# Tuning a helical minibinder against an ArsR family regulator

The starting design is a 77-residue minibinder with three helices and a C-terminal tail, modelled against an ArsR family transcriptional regulator from Thermoplasmata.

Target: MERKAYMLNEKDEKAIQLLVELGVPRNVARTLLYISGAVECHSAEIEHGAELRQPEVSIAIKKMKERGWVEEHHVKRKKGKGRPIHIYKLSKPLTEIVEEIKRDKMKEMKEIEENISKLEKILSEKIGRMS

Starting design: SKTDVDIVFEAIIRMMELAAAEAKKDLGSPKNREDYEFLMRLQNSKTFKRFLRDYIAIVLLEALLEDMGGAGGNRNQ

Folding the sequences together gives this model.
């Protein structure tokens, strides 16, 4: 029984680009969105579906493990044959991972957040329908 | 080509310029003077502009994730 391999779609690519804008390395962002969409996958699927070379996936997985974003399981392919298959899935929902990234940025942006709030008020008053 | 972040960022910068011009029409008003000085300070701040881009990216990402997880999301159940 063969499951259909997940393929990154246009929305995934947009999310990846936004994560990169936020400073997430490209290989991490692509791997993250791929695993999120596939729910469960092995490293070869990530390499193909995220269009990353094996070392790029390996580095991304290491970084994601350090953050507690991904869990890895080892499964044998066939009895007495071959190497174990590394199966990956997210440790928590993608929305929760993005919330962690937001919190990290907001710590850096506390003073700026106040300036943004003040800016919204001024724009609303001077330009109308802001905010 | 321009990204969604670029488009929103440029629109916000343009609106800041318009608001500054509006405040400048009557700098005798203490509020207009304060707002004008604030807007000029922000327009000259690289740190503010950098974090404004981050803020826009977060807002866009949150909206995108909500769409992806809703009725038309790309995640199989």
């Amino acid at each position: 029984m063969e499951r259909k391999a997940y393929m990154l779609n246009e929305k995934d690519e947009k999310a990846i680009q936004l994560l990169v804008e936020l400073g997430v390395p490209r290989n991490v962002a692509r791997t993250l969105l791929y695993i999120s969409g596939a729910v469960e996958c092995h490293s070869a699927e990530i390499e193909h579906g995220a269009e990353l070379r094996q070392p790029e996936v390996s580095i991304a997985i290491k970084k994601m493990k350090e953050r507690g974003w991904v869990e890895e399981h080892h499964v044998k392919r066939k009895k007495g044959k071959g190497r174990p298959i590394h199966i990956y899935k997210l440790s928590k929902p993608l929305t929760e991972i993005v919330e962690e990234i937001k919190r990290d940025k907001m710590k850096e942006m506390k003073e700026i957040e106040e300036n943004i709030s003040k800016l919204e008020k001024i724009l609303s008053e001077k330009i109308g329908r802001m905010s | 080509s321009k990204t969604d972040v670029d488009i929103v960022f440029e629109a916000i910068i343009r609106m800041m310029e318009l608001a500054a011009a509006e405040a400048k029409k009557d700098l005798g008003s203490p509020k207009n003077r304060e707002d004008y000085e604030f807007l000029m300070r922000l327009q000259n701040s690289k740190t503010f502009k950098r974090f404004l881009r981050d803020y826009i990216a977060i807002v866009l990402l949150e909206a995108l994730l909500e769409d992806m997880g809703g009725a038309g999301g790309n995640r199989n159940q």

The binder's helix 3 covers a largely nonpolar surface that includes target Leu18, Leu22, Val98 and Ile112. Helices 1 and 2 meet the target's C-terminal helix around Leu119, Ile122 and Leu123. Salt bridges border these patches, many joining binder carboxylates to target lysines.

Every structure and every change in binding described here is a computed prediction, not a laboratory measurement. Each design carries one mutation and is compared with the template, the best design up to that point.

## The tail and helices 2 and 3

Gly72→Tyr, in the binder's tail, has a neutral predicted effect. Neither the glycine nor the tyrosine settles against the target, so the added ring appears to have nothing to work with. The starting design remains the template.

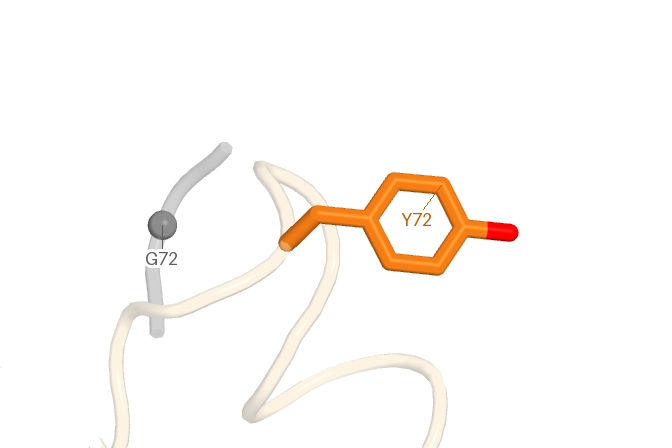
Gly72→Tyr with the old binder laid onto the new pose, the old residue in gray and the new in orange; no target residue (blue in the close-ups) is near enough to draw. Here and below, any dashes link polar atoms that lie close in one sampled model; the discussion ignores those that don't recur across predictions.

Phe51→Trp, in helix 3, ranks better and becomes the template. Like the phenylalanine, the tryptophan rests against target Met109 and Ile112, and nearby binder Phe48 gains a contact with target Ile116. The indole is both larger and more polar than a phenyl ring, and this comparison cannot tell which property helps.

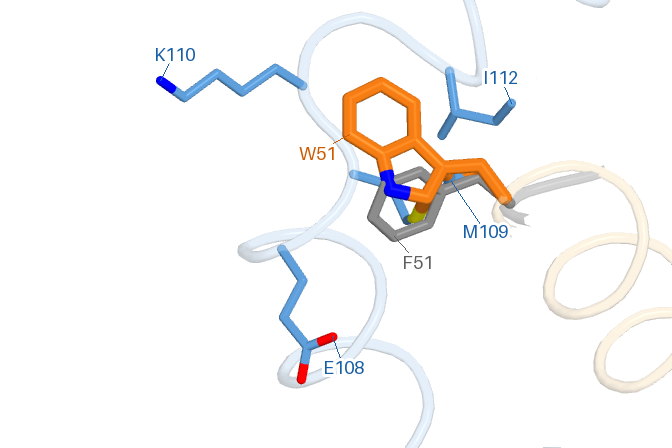
Phe51→Trp beside target Glu108, Met109, Lys110 and Ile112.

Asp35→Glu, in helix 2, ranks level with the template and is not kept. The longer side chain preserves the salt bridge to target Lys126 and the contact with Ile122, although it lies less closely along the lysine. It also stays near the target's negative Glu125, so the balance of attraction and repulsion is probably much the same.

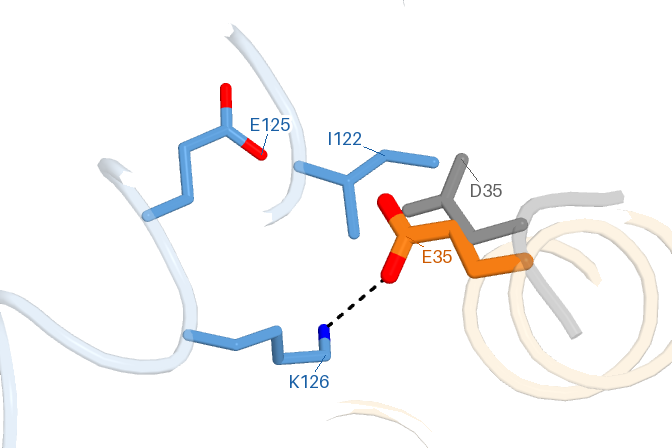
Asp35→Glu with target Ile122, Glu125 and Lys126.

Asp54→Pro, in helix 3, underperforms in silico. The aspartate touches target Leu22 and forms a salt bridge with Lys105, while sitting near the similarly charged Glu21. Proline gives up the bridge and Leu22, and lies against Lys105 and Met109. It has no backbone NH for the helix's hydrogen bonds, a plausible cost at this location. Asp54 stays in the template.

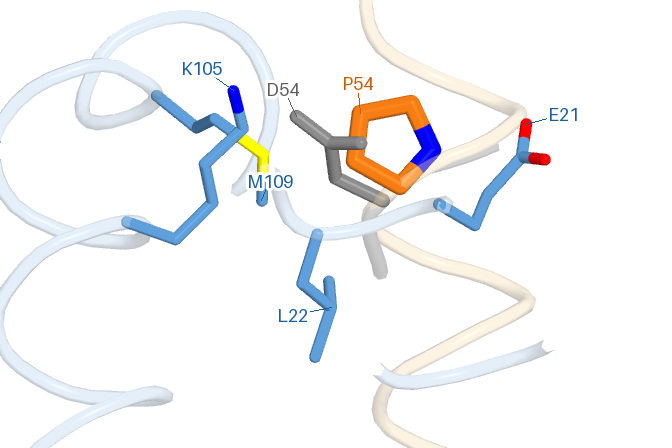
Asp54→Pro among target Glu21, Leu22, Lys105 and Met109.

## The N-terminal region and helix 2

For binder Leu18→Glu, in helix 1, the predicted effect is negative. The leucine makes a hydrophobic contact with target Ile127, which the glutamate only grazes. A carboxylate is a poor partner for an aliphatic side chain, and the lost packing likely contributes. The leucine is retained.

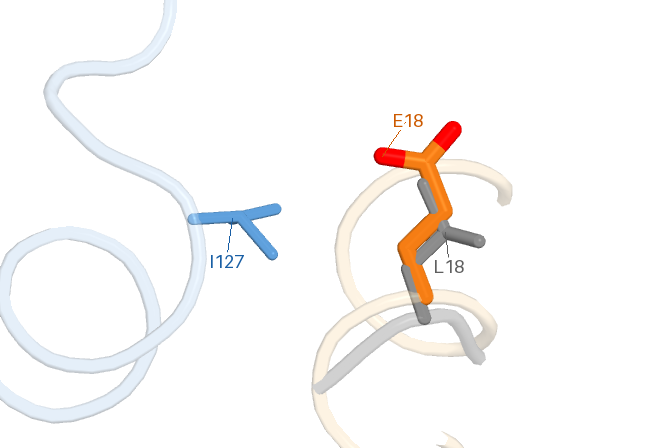
Binder Leu18→Glu next to target Ile127.

Thr3→Ser, in the loop before helix 1, ranks worse and is dropped. The threonine only brushes target Gln17, and the serine is just as loosely associated with Glu21. Elsewhere, binder Ala57 loses touch with target Glu21, and binder Asp35 no longer lies along Lys126. A small shift in the pose is possible, but the contacts at position 3 do not explain the result.

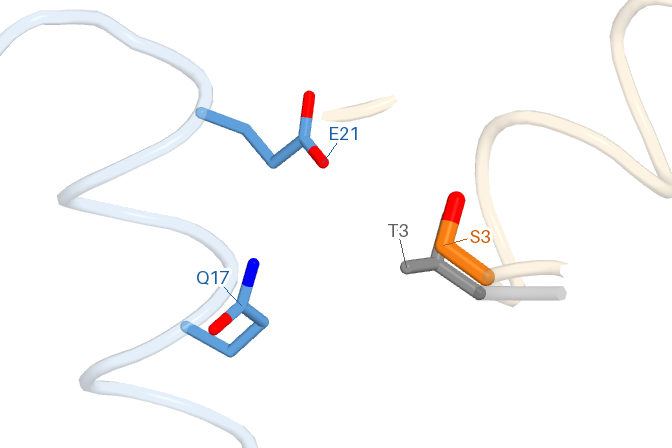
Thr3→Ser near target Gln17 and Glu21.

Asp35→Tyr, in helix 2, also underperforms the template in silico. The tyrosine spreads over target Ile122, Glu125 and Lys126 and hydrogen-bonds to Glu125, but the salt bridge to Lys126 is gone, as is the contact of binder Phe48 with target Ile116. Since glutamate is tolerated here, negative charge seems more useful than extra surface. The aspartate is kept.

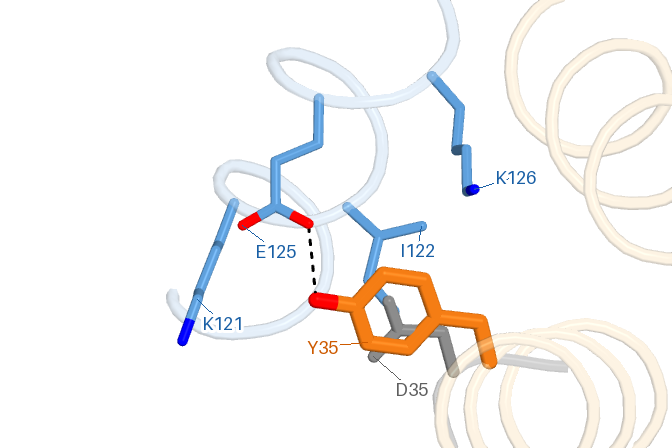
Asp35→Tyr with target Lys121, Ile122, Glu125 and Lys126.

## The tail and the middle of the interface

Arg75→Phe, in the tail, has a positive predicted effect and is carried forward. The arginine forms a salt bridge with target Asp12 and hydrogen bonds with Tyr6, Ser36 and the backbone of Leu33. The phenylalanine finds no lasting partner on the target, while binder Asp54 gains a contact with target Met109. These changes do not readily explain the gain. Perhaps pinning down a flexible tail costs more than its polar bonds return.

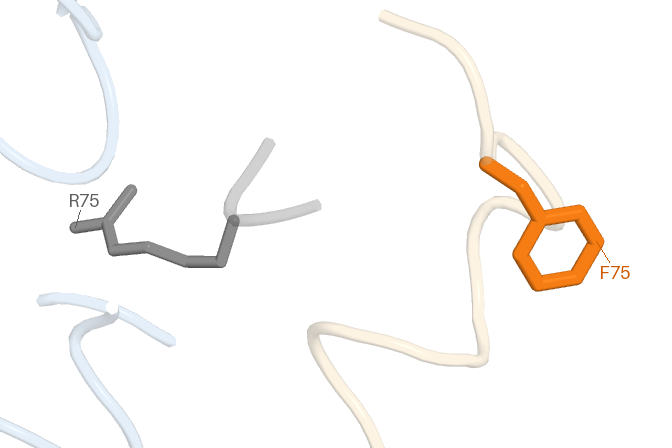
Arg75→Phe with the old binder laid onto the new pose and no target residue near enough to draw.

Asp54→Val, in helix 3, ranks far worse and is discarded. Valine keeps the contacts with target Lys105 and Met109 but loses Leu22 and the salt bridge. The changes also spread: binder Phe48 leaves target Ile112 and Ile116, and binder Leu18 leaves target Ile127. Branched at its β-carbon, valine is awkward in helices and may alter how this one sits.

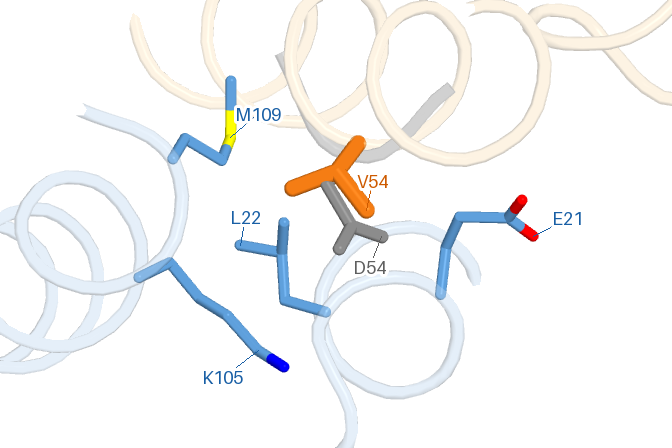
Asp54→Val among target Glu21, Leu22, Lys105 and Met109.

With Met16→Phe, in helix 1, the predicted effect is negative, so the methionine stays. Both side chains touch target Leu119, but in the mutant, binder Trp51 loses target Lys110 and binder Tyr55 loses target Ile112. A rigid ring may fit this spot less easily than a flexible methionine, nudging other parts of the interface.

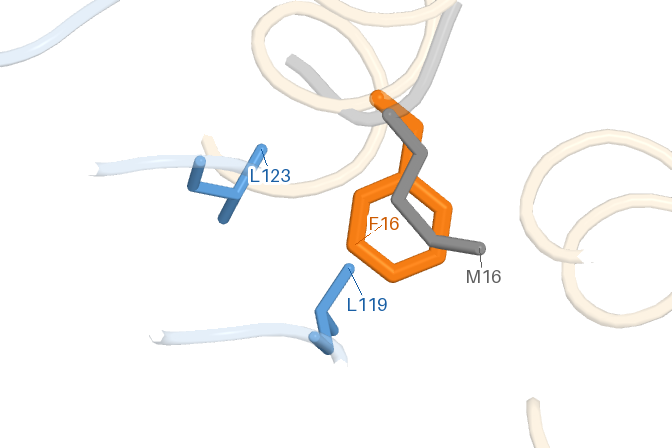
Met16→Phe beside target Leu119 and Leu123.

Asp54→Ser, in helix 3, outperforms the template in silico and replaces it. Serine touches target Lys105 and Met109, gives up Leu22 and the salt bridge, and removes the negative charge near Glu21. Binder Ile58 also gains target Met106. Proline and valine make the same local trade and rank worse, so neither the lost bridge nor the relieved repulsion explains all three outcomes. The likelier distinction is that a small, unbranched, polar residue sheds the charge without disturbing the helix or its neighbours.

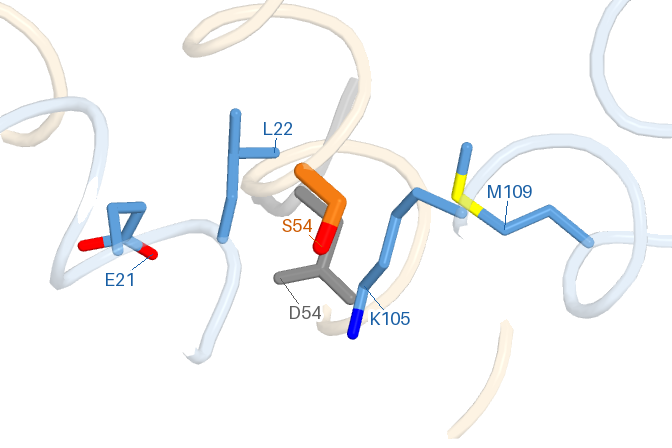
Asp54→Ser among target Glu21, Leu22, Lys105 and Met109.

Gln77→Tyr, at the tip of the tail, has a strongly negative predicted effect and is not adopted. The glutamine has no stable partner, whereas the tyrosine reaches target Thr95. Meanwhile, in helix 3, Trp51 loses target Lys110, Ser54 loses Met109 and Tyr55 loses Ile112. The new peripheral contact may come at the expense of the central fit.

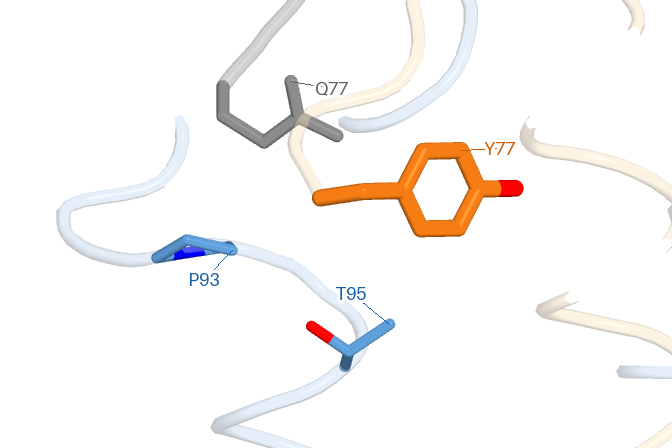
Gln77→Tyr near target Pro93 and Thr95.

## Along the three helices

Phe38→Leu, in helix 2, ranks far below the template. The phenylalanine spans target Asn115, Lys118, Leu119 and Ile122, of which leucine reaches only Lys118. The hydrogen bond from binder Asn32 to target Lys126 also disappears, as does the contact of binder Leu18 with target Ile127. Hydrophobicity alone seems insufficient: the broad ring probably seats the binder on the target's C-terminal helix. Phe38 is retained.

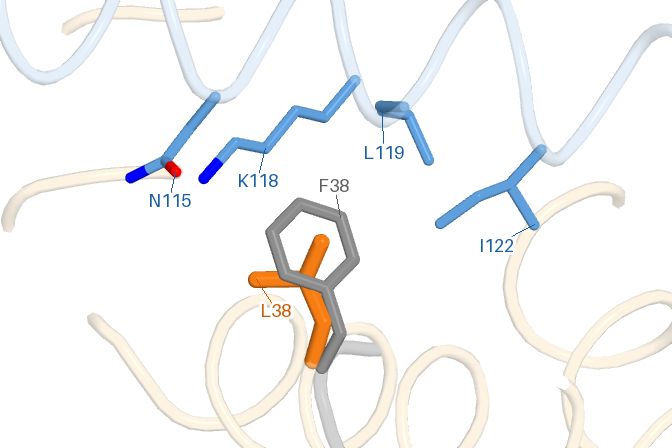
Phe38→Leu against target Asn115, Lys118, Leu119 and Ile122.

Asp4→Gln, at the start of helix 1, makes no clear difference in silico and is left out. The aspartate has only a glancing contact with target Lys14, and the glutamine has no persistent one. So marginal an interaction probably leaves little to lose when the charge goes.

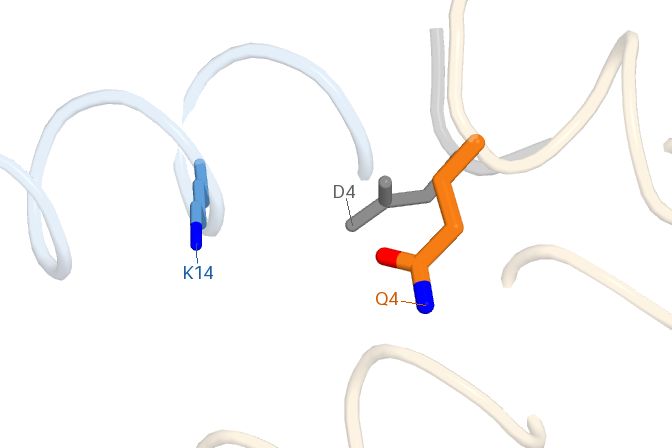
Asp4→Gln near target Lys14.

Trp51→Gln, in helix 3, ranks better and becomes the template. The tryptophan covers target Glu108, Met109, Lys110 and Ile112, while glutamine keeps just Met109 and Ile112. Bulk therefore cannot account for both gains at this position. Tryptophan and glutamine each offer a side-chain NH that phenylalanine lacks, so this spot beside a target loop may suit some polarity. That is tentative, since no hydrogen bond to the target appears for either.

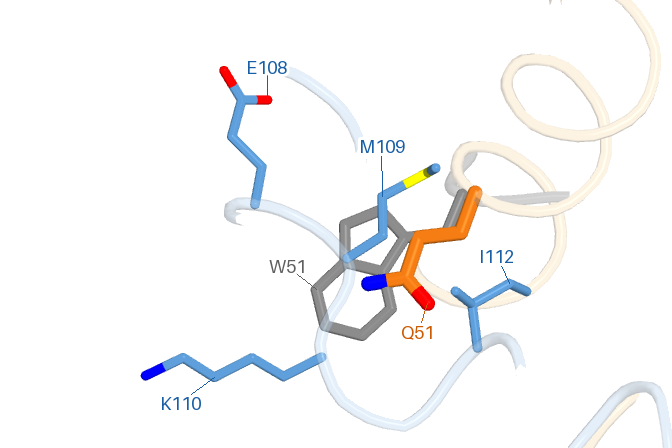
Trp51→Gln beside target Glu108, Met109, Lys110 and Ile112.

The predicted effect of Glu62→Asp, in helix 3, is neutral, and the glutamate stays. The shorter side chain no longer lies along target Lys102 but still forms the salt bridge with it, and remains near the negative Glu99. Either acid appears able to serve this lysine.

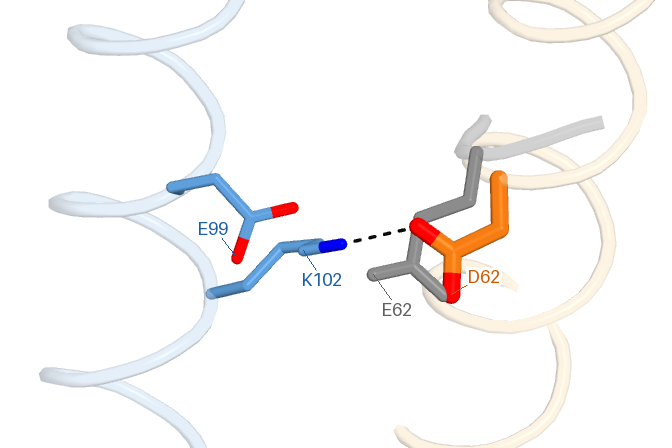
Glu62→Asp with target Glu99 and Lys102.

Ala57→Val, in helix 3, ranks about the same as the template and is not kept. Valine adds target Leu18 to the alanine's contacts with Glu21 and Leu22. However, binder Val5 and Arg53 no longer rest against target Glu21, and binder Ser54 leaves target Lys105. The gain and the losses may cancel.

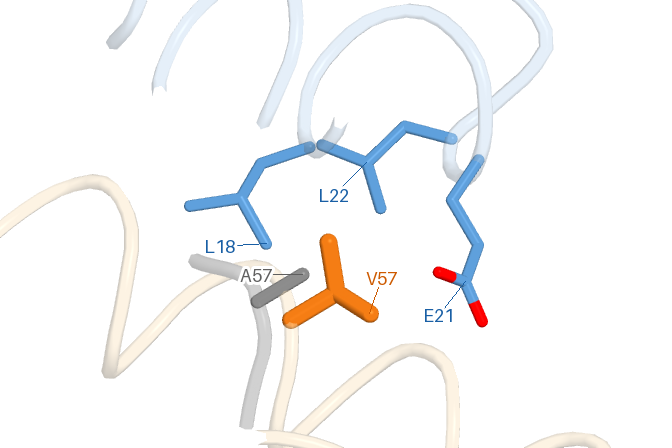
Ala57→Val against target Leu18, Glu21 and Leu22.

## The assembled interface

The best design overall carries Phe51→Gln, reached by way of tryptophan, together with Asp54→Ser and Arg75→Phe. It ranks far better than the starting design, and its interface is predicted with confidence.

Final design: SKTDVDIVFEAIIRMMELAAAEAKKDLGSPKNREDYEFLMRLQNSKTFKRQLRSYIAIVLLEALLEDMGGAGGNFNQ

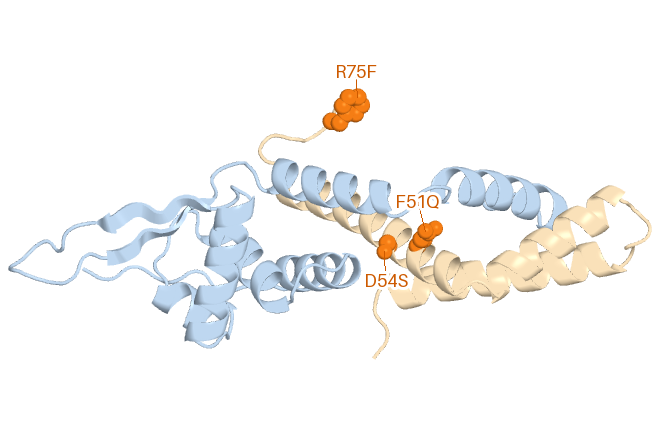
The whole final complex, with the target in pale blue, the binder in pale orange and the side chains that differ from the start as orange spheres.

## What this target wants from a binder

The predictions favor a hydrophobic core along two target surfaces. On the target's C-terminal helix, they favor the aromatic ring of binder Phe38 over Leu119 and Ile122, a flexible Met16 against Leu119, and a nonpolar binder Leu18 against Ile127. On the other surface, binder Ile58, Leu60, Leu61, Leu64 and Leu65 cover target Ala15, Leu18, Leu19, Leu22, Leu94 and Val98. Binder Phe48 and Tyr55 lie between, on target Ile112 and Ile116. These helix 3 roles rest on the models alone, as those positions are never mutated.

Near target Lys105 and Met109, the predictions favor modest polar side chains: glutamine at binder position 51 and serine at 54. Either acid suits position 35, facing target Lys126, and position 62, facing Lys102. In the tail, phenylalanine is preferred to arginine at 75, for reasons the contacts leave open.

The predictions disfavor proline or valine at binder position 54, leucine at 38, glutamate at 18, serine at 3, and the aromatic replacements tried at 16, 35 and 77. An added contact is no guarantee of better predicted binding, so each mutation is best judged by the fit of the whole interface.